Side-chain changes in a minibinder against MmpR5

The target is the HTH-type transcriptional regulator MmpR5 from Rhodobacterales: MTDSQRTLRSDFIEMVGLIAQDEGLPRISGRIMGLLLFDGRPYSFGEIAIELRVSRGSISANTRMLSERGVIRKVAKPGDRQDYYQIEDDPYREVLKGVAERSKRNAARIREIEAKIDKADKGRSKRLKDYAGFYEAISKGIGKASST

The starting design is an 86-residue minibinder: SLEAEARRKRAELLALVAEAMKPGDLSFDNAIYIALKEDDEEDDDGFGSPEDRARRAAFMKQDPELTRQLKDGLKALWAADEKLDQ

A model of the two together, with the target as the first chain:
């Protein structure tokens, strides 16, 4: 790998960390995802620690979270007892599915509360209805896109 | 150069890891886990099996000098890598 490509790799990893952080995820989870995306090969716990300079607790927590969201998966190498992590074959579909499901659930919870407020409080009712509607629009948009 | 120094520190760390793995009881990940552990920190039950934890504990007890070398080697590599990023 050339020096210019090594710099680009580092910049990309940090950028994905910031993207994750902007979306409310730990920055480390984004950096792990960026590493796996850029290099395109499985990485073990120890390899991730060396490359990203992160604590062992952070690696364990963030790889578990990414796996639960369908972004990465655990893989094994024949003759090797170590766990390796790799980007899923279609990680973006699972991420979008998760966002749609959470958005639908959020809207339903908001509407349950809105249904219980005093009807005379029209301002509060409108604010809660609008908030629920925002999440419903997200869920519908993702559901329509991912059904094709 | 800073890149050459980082490559040398990486090679030095990997040689220490290979030495720690020679008896066959310690995996690469367990050696790196040992290098990551702070001196005043308890061994984390969240990584590996109870057998992995026992293997790490036995290694640190039996070879405290190589344990120290692993920790120092990782710190040196990380310091060299940090200089490259500046």
């Amino acid at each position: 790998m050339t020096d210019s490509q090594r710099t680009l790799r580092s910049d990309f990893i940090e950028m994905v960390g910031l993207i994750a952080q902007d979306e409310g995820l730990p920055r480390i989870s984004g950096r792990i995802m960026g590493l796996l995306l850029f290099d395109g090969r499985p990485y073990s716990f120890g390899e991730i620690a060396i490359e990203l300079r992160v604590s062992r607790g952070s690696i364990s927590a963030n790889t578990r979270m990414l796996s639960e969201r369908g972004v990465i998966r655990k893989v094994a190498k024949p003759g090797d007892r170590q766990d390796y992590y790799q980007i899923e074959d279609d990680p973006y579909r699972e991420v979008l599915k998760g966002v749609a499901e959470r958005s639908k659930r959020n809207a339903a919870r908001i509407r349950e509360i809105e249904a219980k407020i005093d009807k005379a409080d029209k301002g509060r009712s409108k604010r809660l209805k609008d908030y629920a509607g925002f999440y419903e629009a997200i869920s519908k948009g993702i559901g329509k896109a991912s059904s094709t | 150069s800073l890149e050459a120094e980082a490559r040398r520190k990486r090679a030095e760390l990997l040689a220490l890891v290979a030495e720690a793995m020679k008896p066959g009881d310690l995996s690469f990940d367990n050696a790196i886990y040992i290098a990551l552990k702070e001196d005043d920190e308890e061994d984390d039950d969240g990584f590996g099996s109870p057998e992995d934890r026992a293997r790490r504990a036995a290694f640190m007890k039996q070879d405290p000098e190589l344990t120290r070398q692993l920790k120092d080697g990782l710190k040196a590599l990380w310091a060299a890598d940090e200089k490259l990023d500046q």

The site centers on target residues S44 to R56, a largely helical stretch that includes F45, G46, A49, I50 and R53, with target Q82 and the N-terminal helix nearby. All structures and effects here come from computational prediction, with no binding measured. Each variant is made from the running best and compared with it. Substitutions are always in the binder, and target residues are marked as such.

S27N+F28T changes the start of binder helix 2, where S27 lies against target Q82 and F28 covers target G46 and E47. The variant is predicted to bind far more weakly, with no reliable pose. Threonine may be too small to replace the ring, though S27N could also contribute.

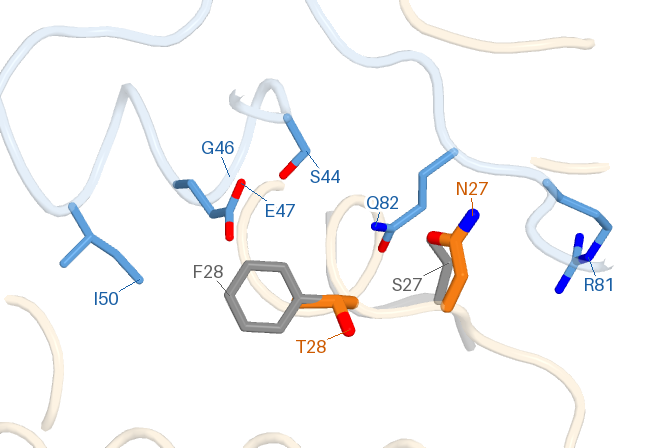
F28T and S27N near target G46, E47 and Q82, with old side chains gray, new ones orange and target residues blue. In every panel, a dashed line is a polar contact in that particular model; the text goes by what most predictions agree on, which may be fewer bonds.

In D29W+E41Q+D44N+F47K, D29 starts out hydrogen-bonded to target S44 and the backbone of target F45 and G46. Among the loop residues, E41 pairs with target R56, F47 touches target F45, and D44 has no steady partner. The modelled interaction gets much weaker, and the binder's placement becomes uncertain. Aspartate suits the exposed backbone NH groups at the start of a helix, a role tryptophan probably cannot fill.

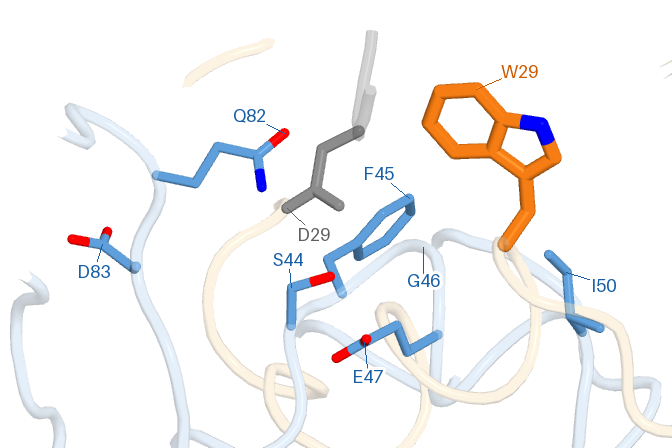
D29W overlaid on the earlier pose, beside target S44, F45 and G46.

L14Y+S27T replaces a helix 1 leucine with no lasting target contact and the serine beside target Q82. It is predicted to improve binding and becomes the running best. Y14 reaches target I50, as does F28, while T27 hydrogen-bonds to target Q82 and rests against target R81. Better burial of target I50 and the added polar contact may both help.

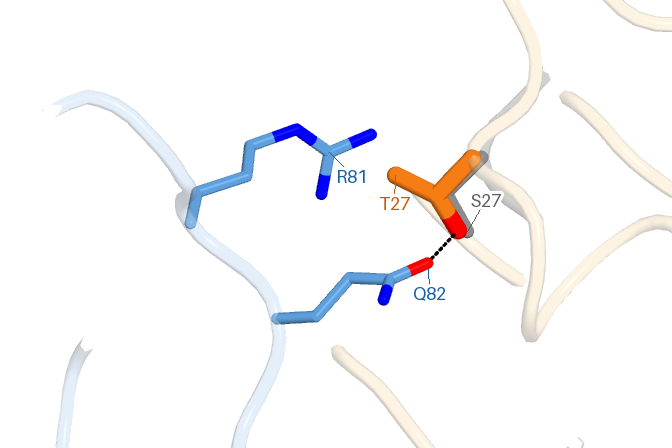
S27T beside target R81 and Q82.

E42A+D52H+L74V+D81Y alters E42, whose backbone bonds to target R56; D52, paired with target R81; L74, grazing target I50; and D81, against target R53. Predicted binding drops sharply. Y81 still meets target R53, but the E42 bond, the D52 salt bridge and T27's hydrogen bond are gone. Removing three acids near target arginines may be costly.

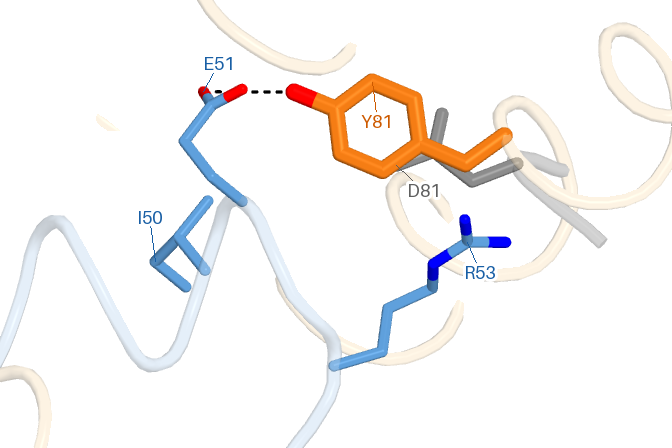
D81Y near target I50, E51 and R53.

Of the residues replaced in P23K+K37L+A54E+T67V, only K37 reaches the target, brushing its R56. The modelled interaction gets stronger, and all four substitutions are carried forward. L37 settles against target R56, plausibly trading charge repulsion for nonpolar contact. The others make no steady contact, so their share is unknown. The D52 salt bridge disappears here too, suggesting it is dispensable.

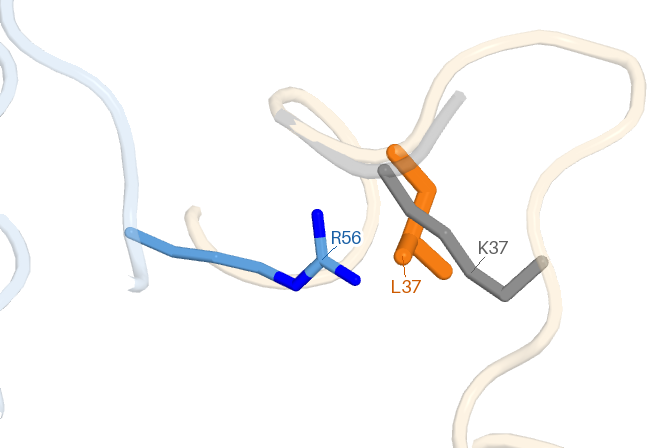
K37L beside target R56.

F28Y+D29Y changes the ring over target G46, E47 and I50, together with the aspartate bonded to target S44 and the adjoining backbone. This is predicted to impair binding severely, leaving no dependable pose. A bulky residue at 29 again seems the likeliest cause, although the added hydroxyl at 28 is not tested alone.

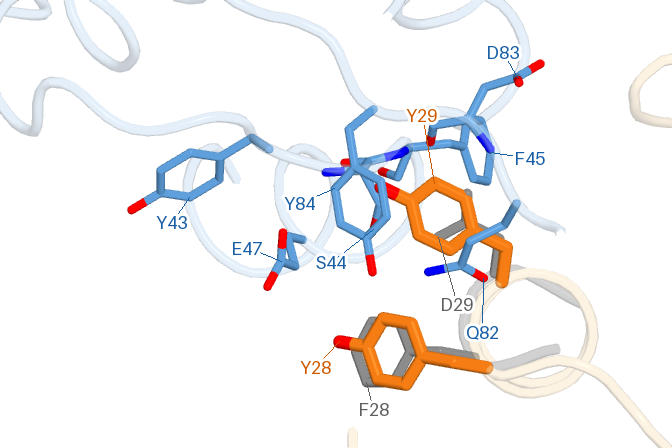
D29Y and F28Y overlaid on the earlier pose, near target S44, F45, E47 and Q82.

F28L+D29N+I32V+D85E revisits that pair, along with I32, which sits on target G46 and I50, and D85, which pairs with target R53. The variant is predicted to bind much more weakly. N29 keeps the hydrogen bonds but lacks the charge, L28 no longer reaches target I50, and V32 retains its contacts. E85 holds its salt bridge but approaches target E14. Several small losses in packing and electrostatics may add up.

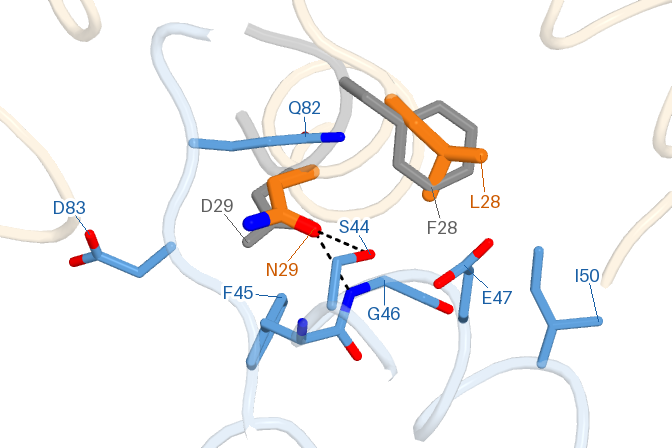
D29N and F28L against target S44, F45, G46, E47 and I50.

L26F+D81T replaces a loop leucine that skims target R81 and a helix 4 aspartate now only just touching target R53. Predicted to bind more tightly, it becomes the running best. T81 hydrogen-bonds to target R53, E82 closes against the same arginine, and W78 shifts its backbone partner from target I50 to A49. F26 makes no steady contact, so better seating of helix 4 is the likelier explanation.

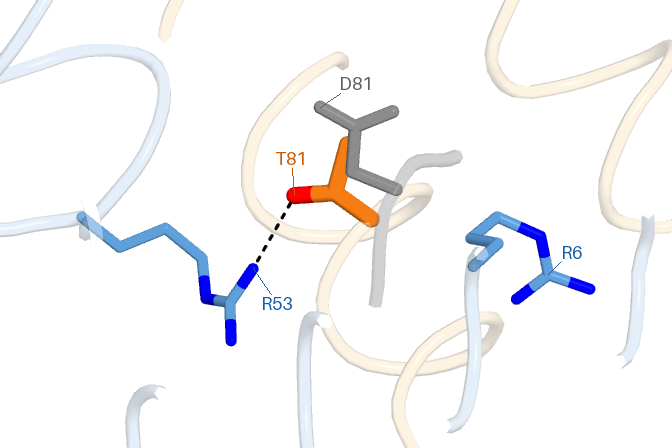
D81T with target R6 and R53.

L13A+F26W+D29H+Y33T changes L13 on target I50, the non-contacting F26, D29 at target S44, and Y33, which lies on target F45 and bonds to target R56. The modelled interaction weakens greatly and no clear pose emerges. The result fits a need for aspartate at 29, without isolating it.

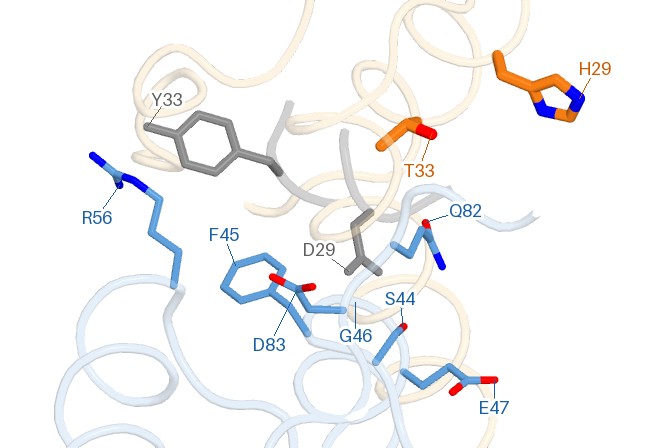
D29H and Y33T overlaid on the earlier pose, near target S44, F45 and R56.

N30D+Q62E adds acids in helices 2 and 3, at positions without steady target contacts. Predicted binding is essentially unchanged, and the running best stays. D30 only grazes target R81 and E62 has no partner, so the charges probably sit too far out to matter.

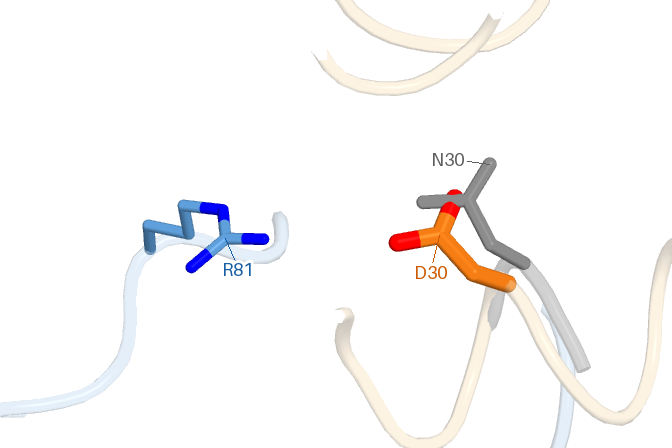
N30D near target R81.

F26L+E41D+F47D+T81E alters the non-contacting F26, E41 paired with target R56, F47 on target F45, and T81 bonded to target R53. It is predicted to impair binding heavily. E81 forms a salt bridge with target R53 and D47 bonds to target S60, but D41 loses its partner and F47's cover of target F45 is gone. The new polar contacts apparently cannot repay those losses.

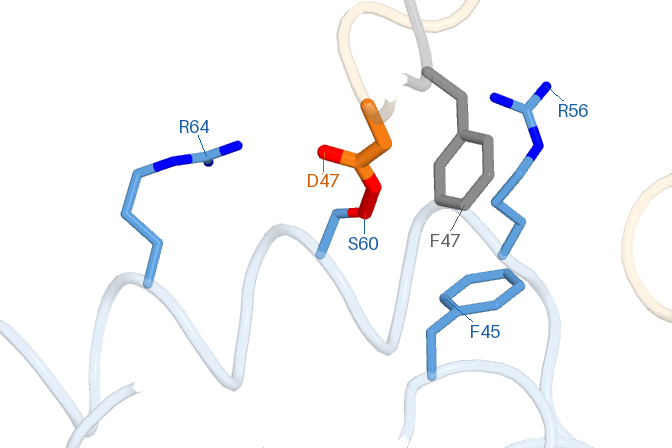
F47D near target F45, R56 and S60.

L13D+F26P replaces the leucine on target I50 and the loop phenylalanine, which has no steady partner. The variant is predicted to bind far more weakly, and its position on the target is unresolved. A charge beside target I50 is probably unfavorable, and proline may also distort the loop before helix 2.

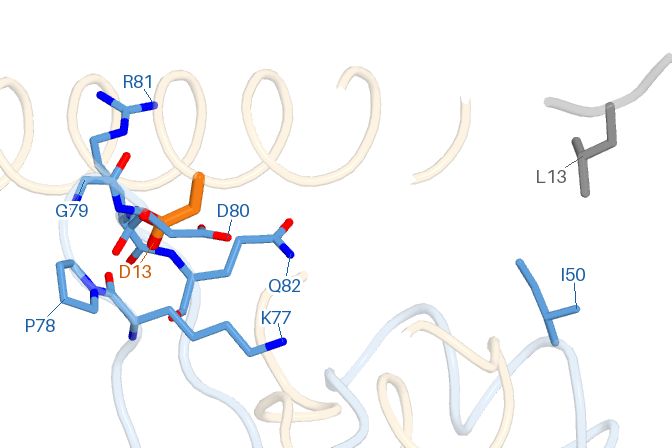
L13D overlaid on the earlier pose, near target I50, R81 and Q82.

F26L+Q62E changes two residues that stay clear of the target. The modelled interaction is about as strong as before, and neither substitution is kept. L26 brushes target R81, which gains a salt bridge from D25. This tolerance suggests that D81T supplied most of the earlier gain from L26F+D81T.

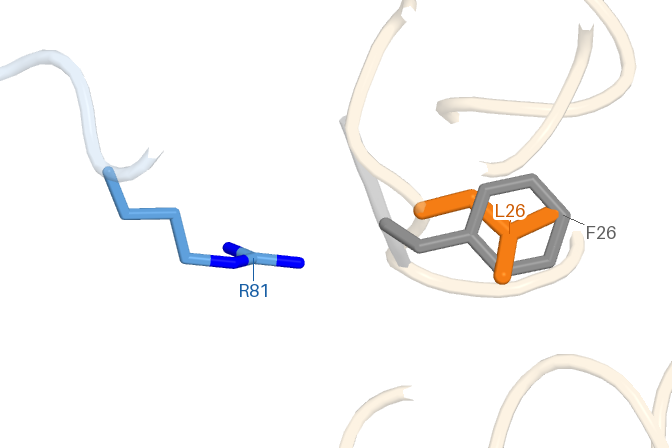
F26L beside target R81.

I32L+L84I swaps isomers at I32, on target G46 and I50, and at L84, which lies against target R6 and bonds to it through the backbone. Predicted binding falls steeply. L32 keeps its partners, but I84 leaves target R6, F28 loses target E47 and L36 loses target F45. Side-chain branching seems to matter at one or both positions.

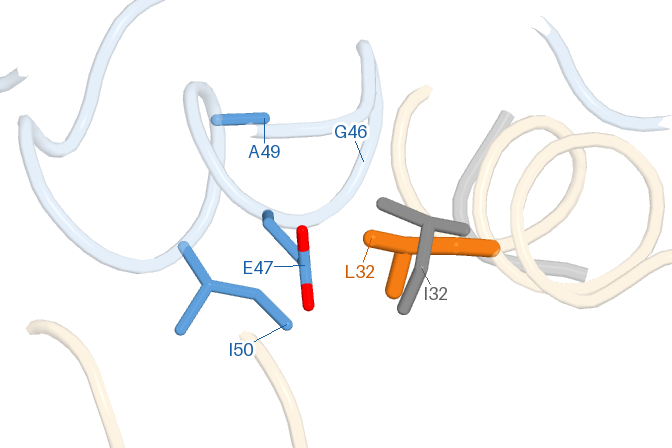
I32L against target G46, A49 and I50.

L36F+D85Q changes L36, nestled among target F45, A49 and R56, and D85, which touches target S10 and pairs with target R53. The modelled interaction gets much weaker. F36 shifts toward target V54 and S55, away from target F45 and R56, while Q85 bonds to target S10 but has no salt bridge. The ring may be too large, and the lost charge may compound that.

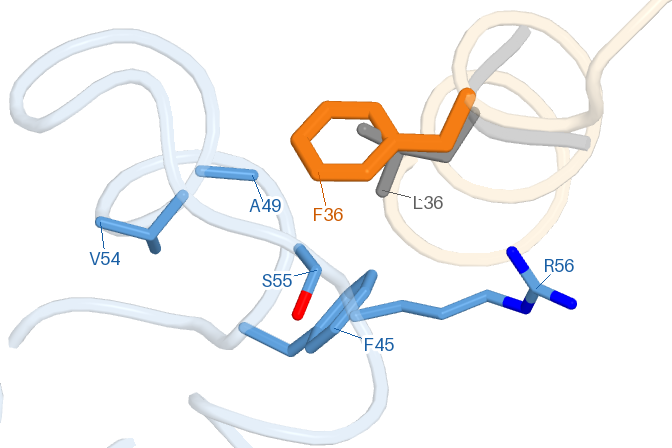
L36F among target F45, A49, V54, S55 and R56.

L36A+F47L shrinks two residues that both touch target F45. It is predicted to bind more weakly. L47 keeps that contact, but A36 makes only glancing contact with target R56, probably leaving the leucine's pocket underfilled.

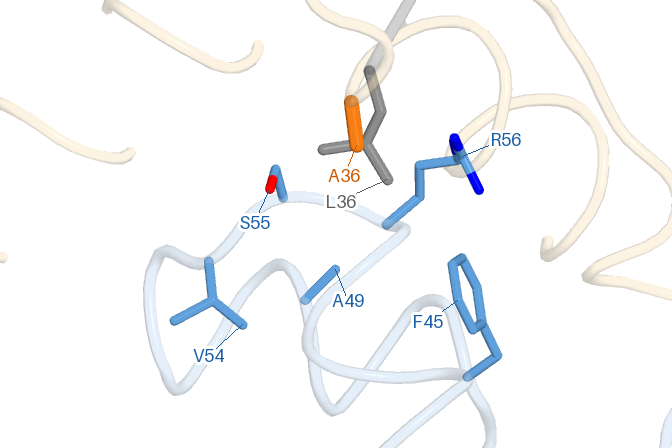
L36A near target F45, A49 and R56.

E41W+D85N removes the acids paired with target R56 and R53, respectively. The pair is predicted to impair binding. W41 finds no steady partner, N85 only skims target R6 and S10, and T81 and E82 both let go of target R53. Loosening around that arginine is a plausible cause.

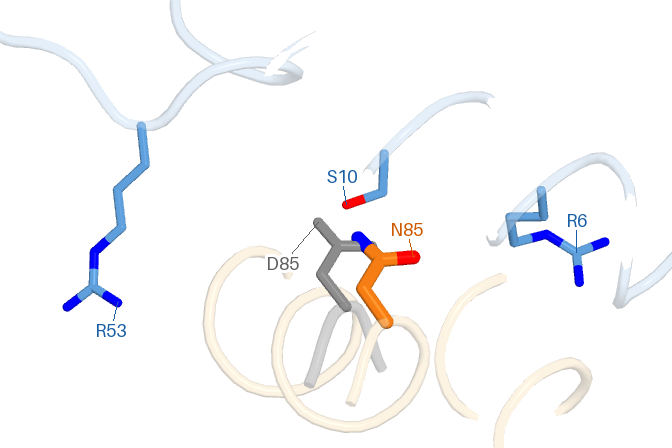
D85N near target R6, S10 and R53.

F26I+Y33H+E41Y+L84I replaces the non-contacting F26, Y33 on target F45 and R56, E41 paired with target R56, and L84 on target R6. The modelled interaction gets weaker. H33 touches only target R56, Y41 hardly reaches it, and I26 grazes target R81. I84 again loses target R6, making it a suspect shared with I32L+L84I.

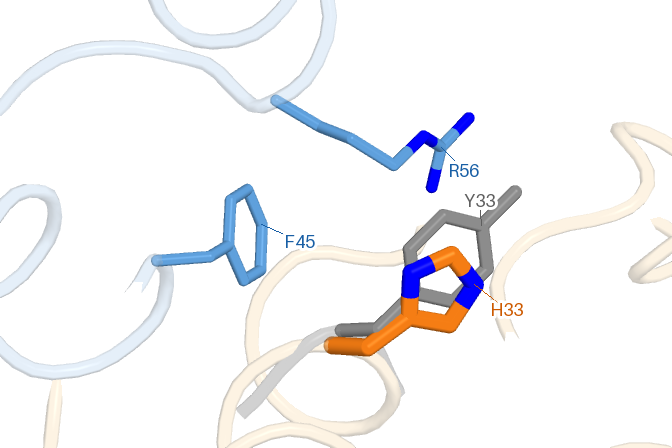
Y33H beside target F45 and R56.

Y33A+T81M removes the ring on target F45 and R56 and the hydroxyl bonded to target R53. Predicted binding holds about level, so the running best is retained. A33 bonds to target R56 through its backbone, D43 takes over E41's salt bridge, and M81 lies along target E51 and R53. Either Y33 matters less than its contacts suggest, or these new contacts compensate.

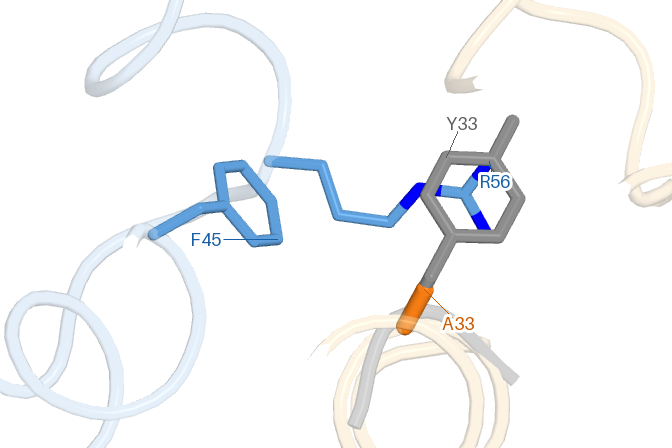
Y33A beside target F45 and R56.

The best design overall carries L14Y+P23K+L26F+S27T+K37L+A54E+T67V+D81T. It has a confidently modelled interface and is predicted to bind far more tightly than the starting design: SLEAEARRKRAELYALVAEAMKKGDFTFDNAIYIALLEDDEEDDDGFGSPEDRERRAAFMKQDPELVRQLKDGLKALWAATEKLDQ

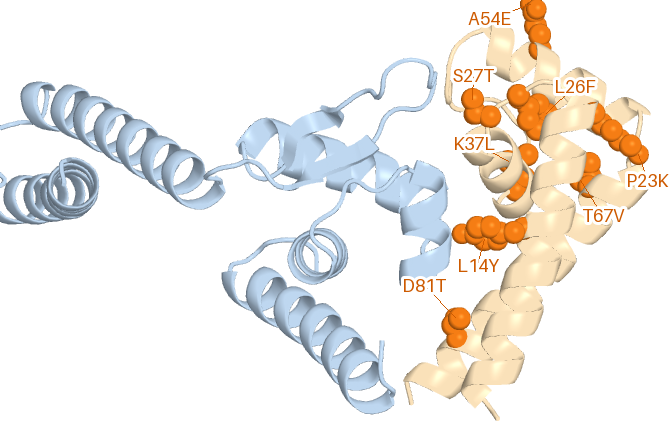
The final complex, with the target pale blue, the binder pale orange and side chains that differ from the start as orange spheres.

The predictions favor a binder that uses helix 2 to meet the target helix beginning at F45, although every trend here comes from combined substitutions. Aspartate at binder position 29 suits target S44 and the adjoining backbone, with T27 bonding to target Q82. Binder F28 and I32, flanked by L13 and Y14, provide nonpolar cover for target G46 and I50. A medium-sized leucine at 36 fits among target F45, A49 and R56, with F47 also covering target F45.

At the edges, the predictions favor leucine at 37 and a nearby loop acid for target R56, threonine at 81 and aspartate at 85 for target R53, and leucine at 84 for target R6. Positions 30 and 62 accept acids, 26 accepts leucine, and 33 accepts alanine when paired with M81. The changes to avoid are bulk or loss of charge at 29, charge at 13 or 47, resizing 28 or 36, altered branching at 32 or 84, and removing the acid at 85.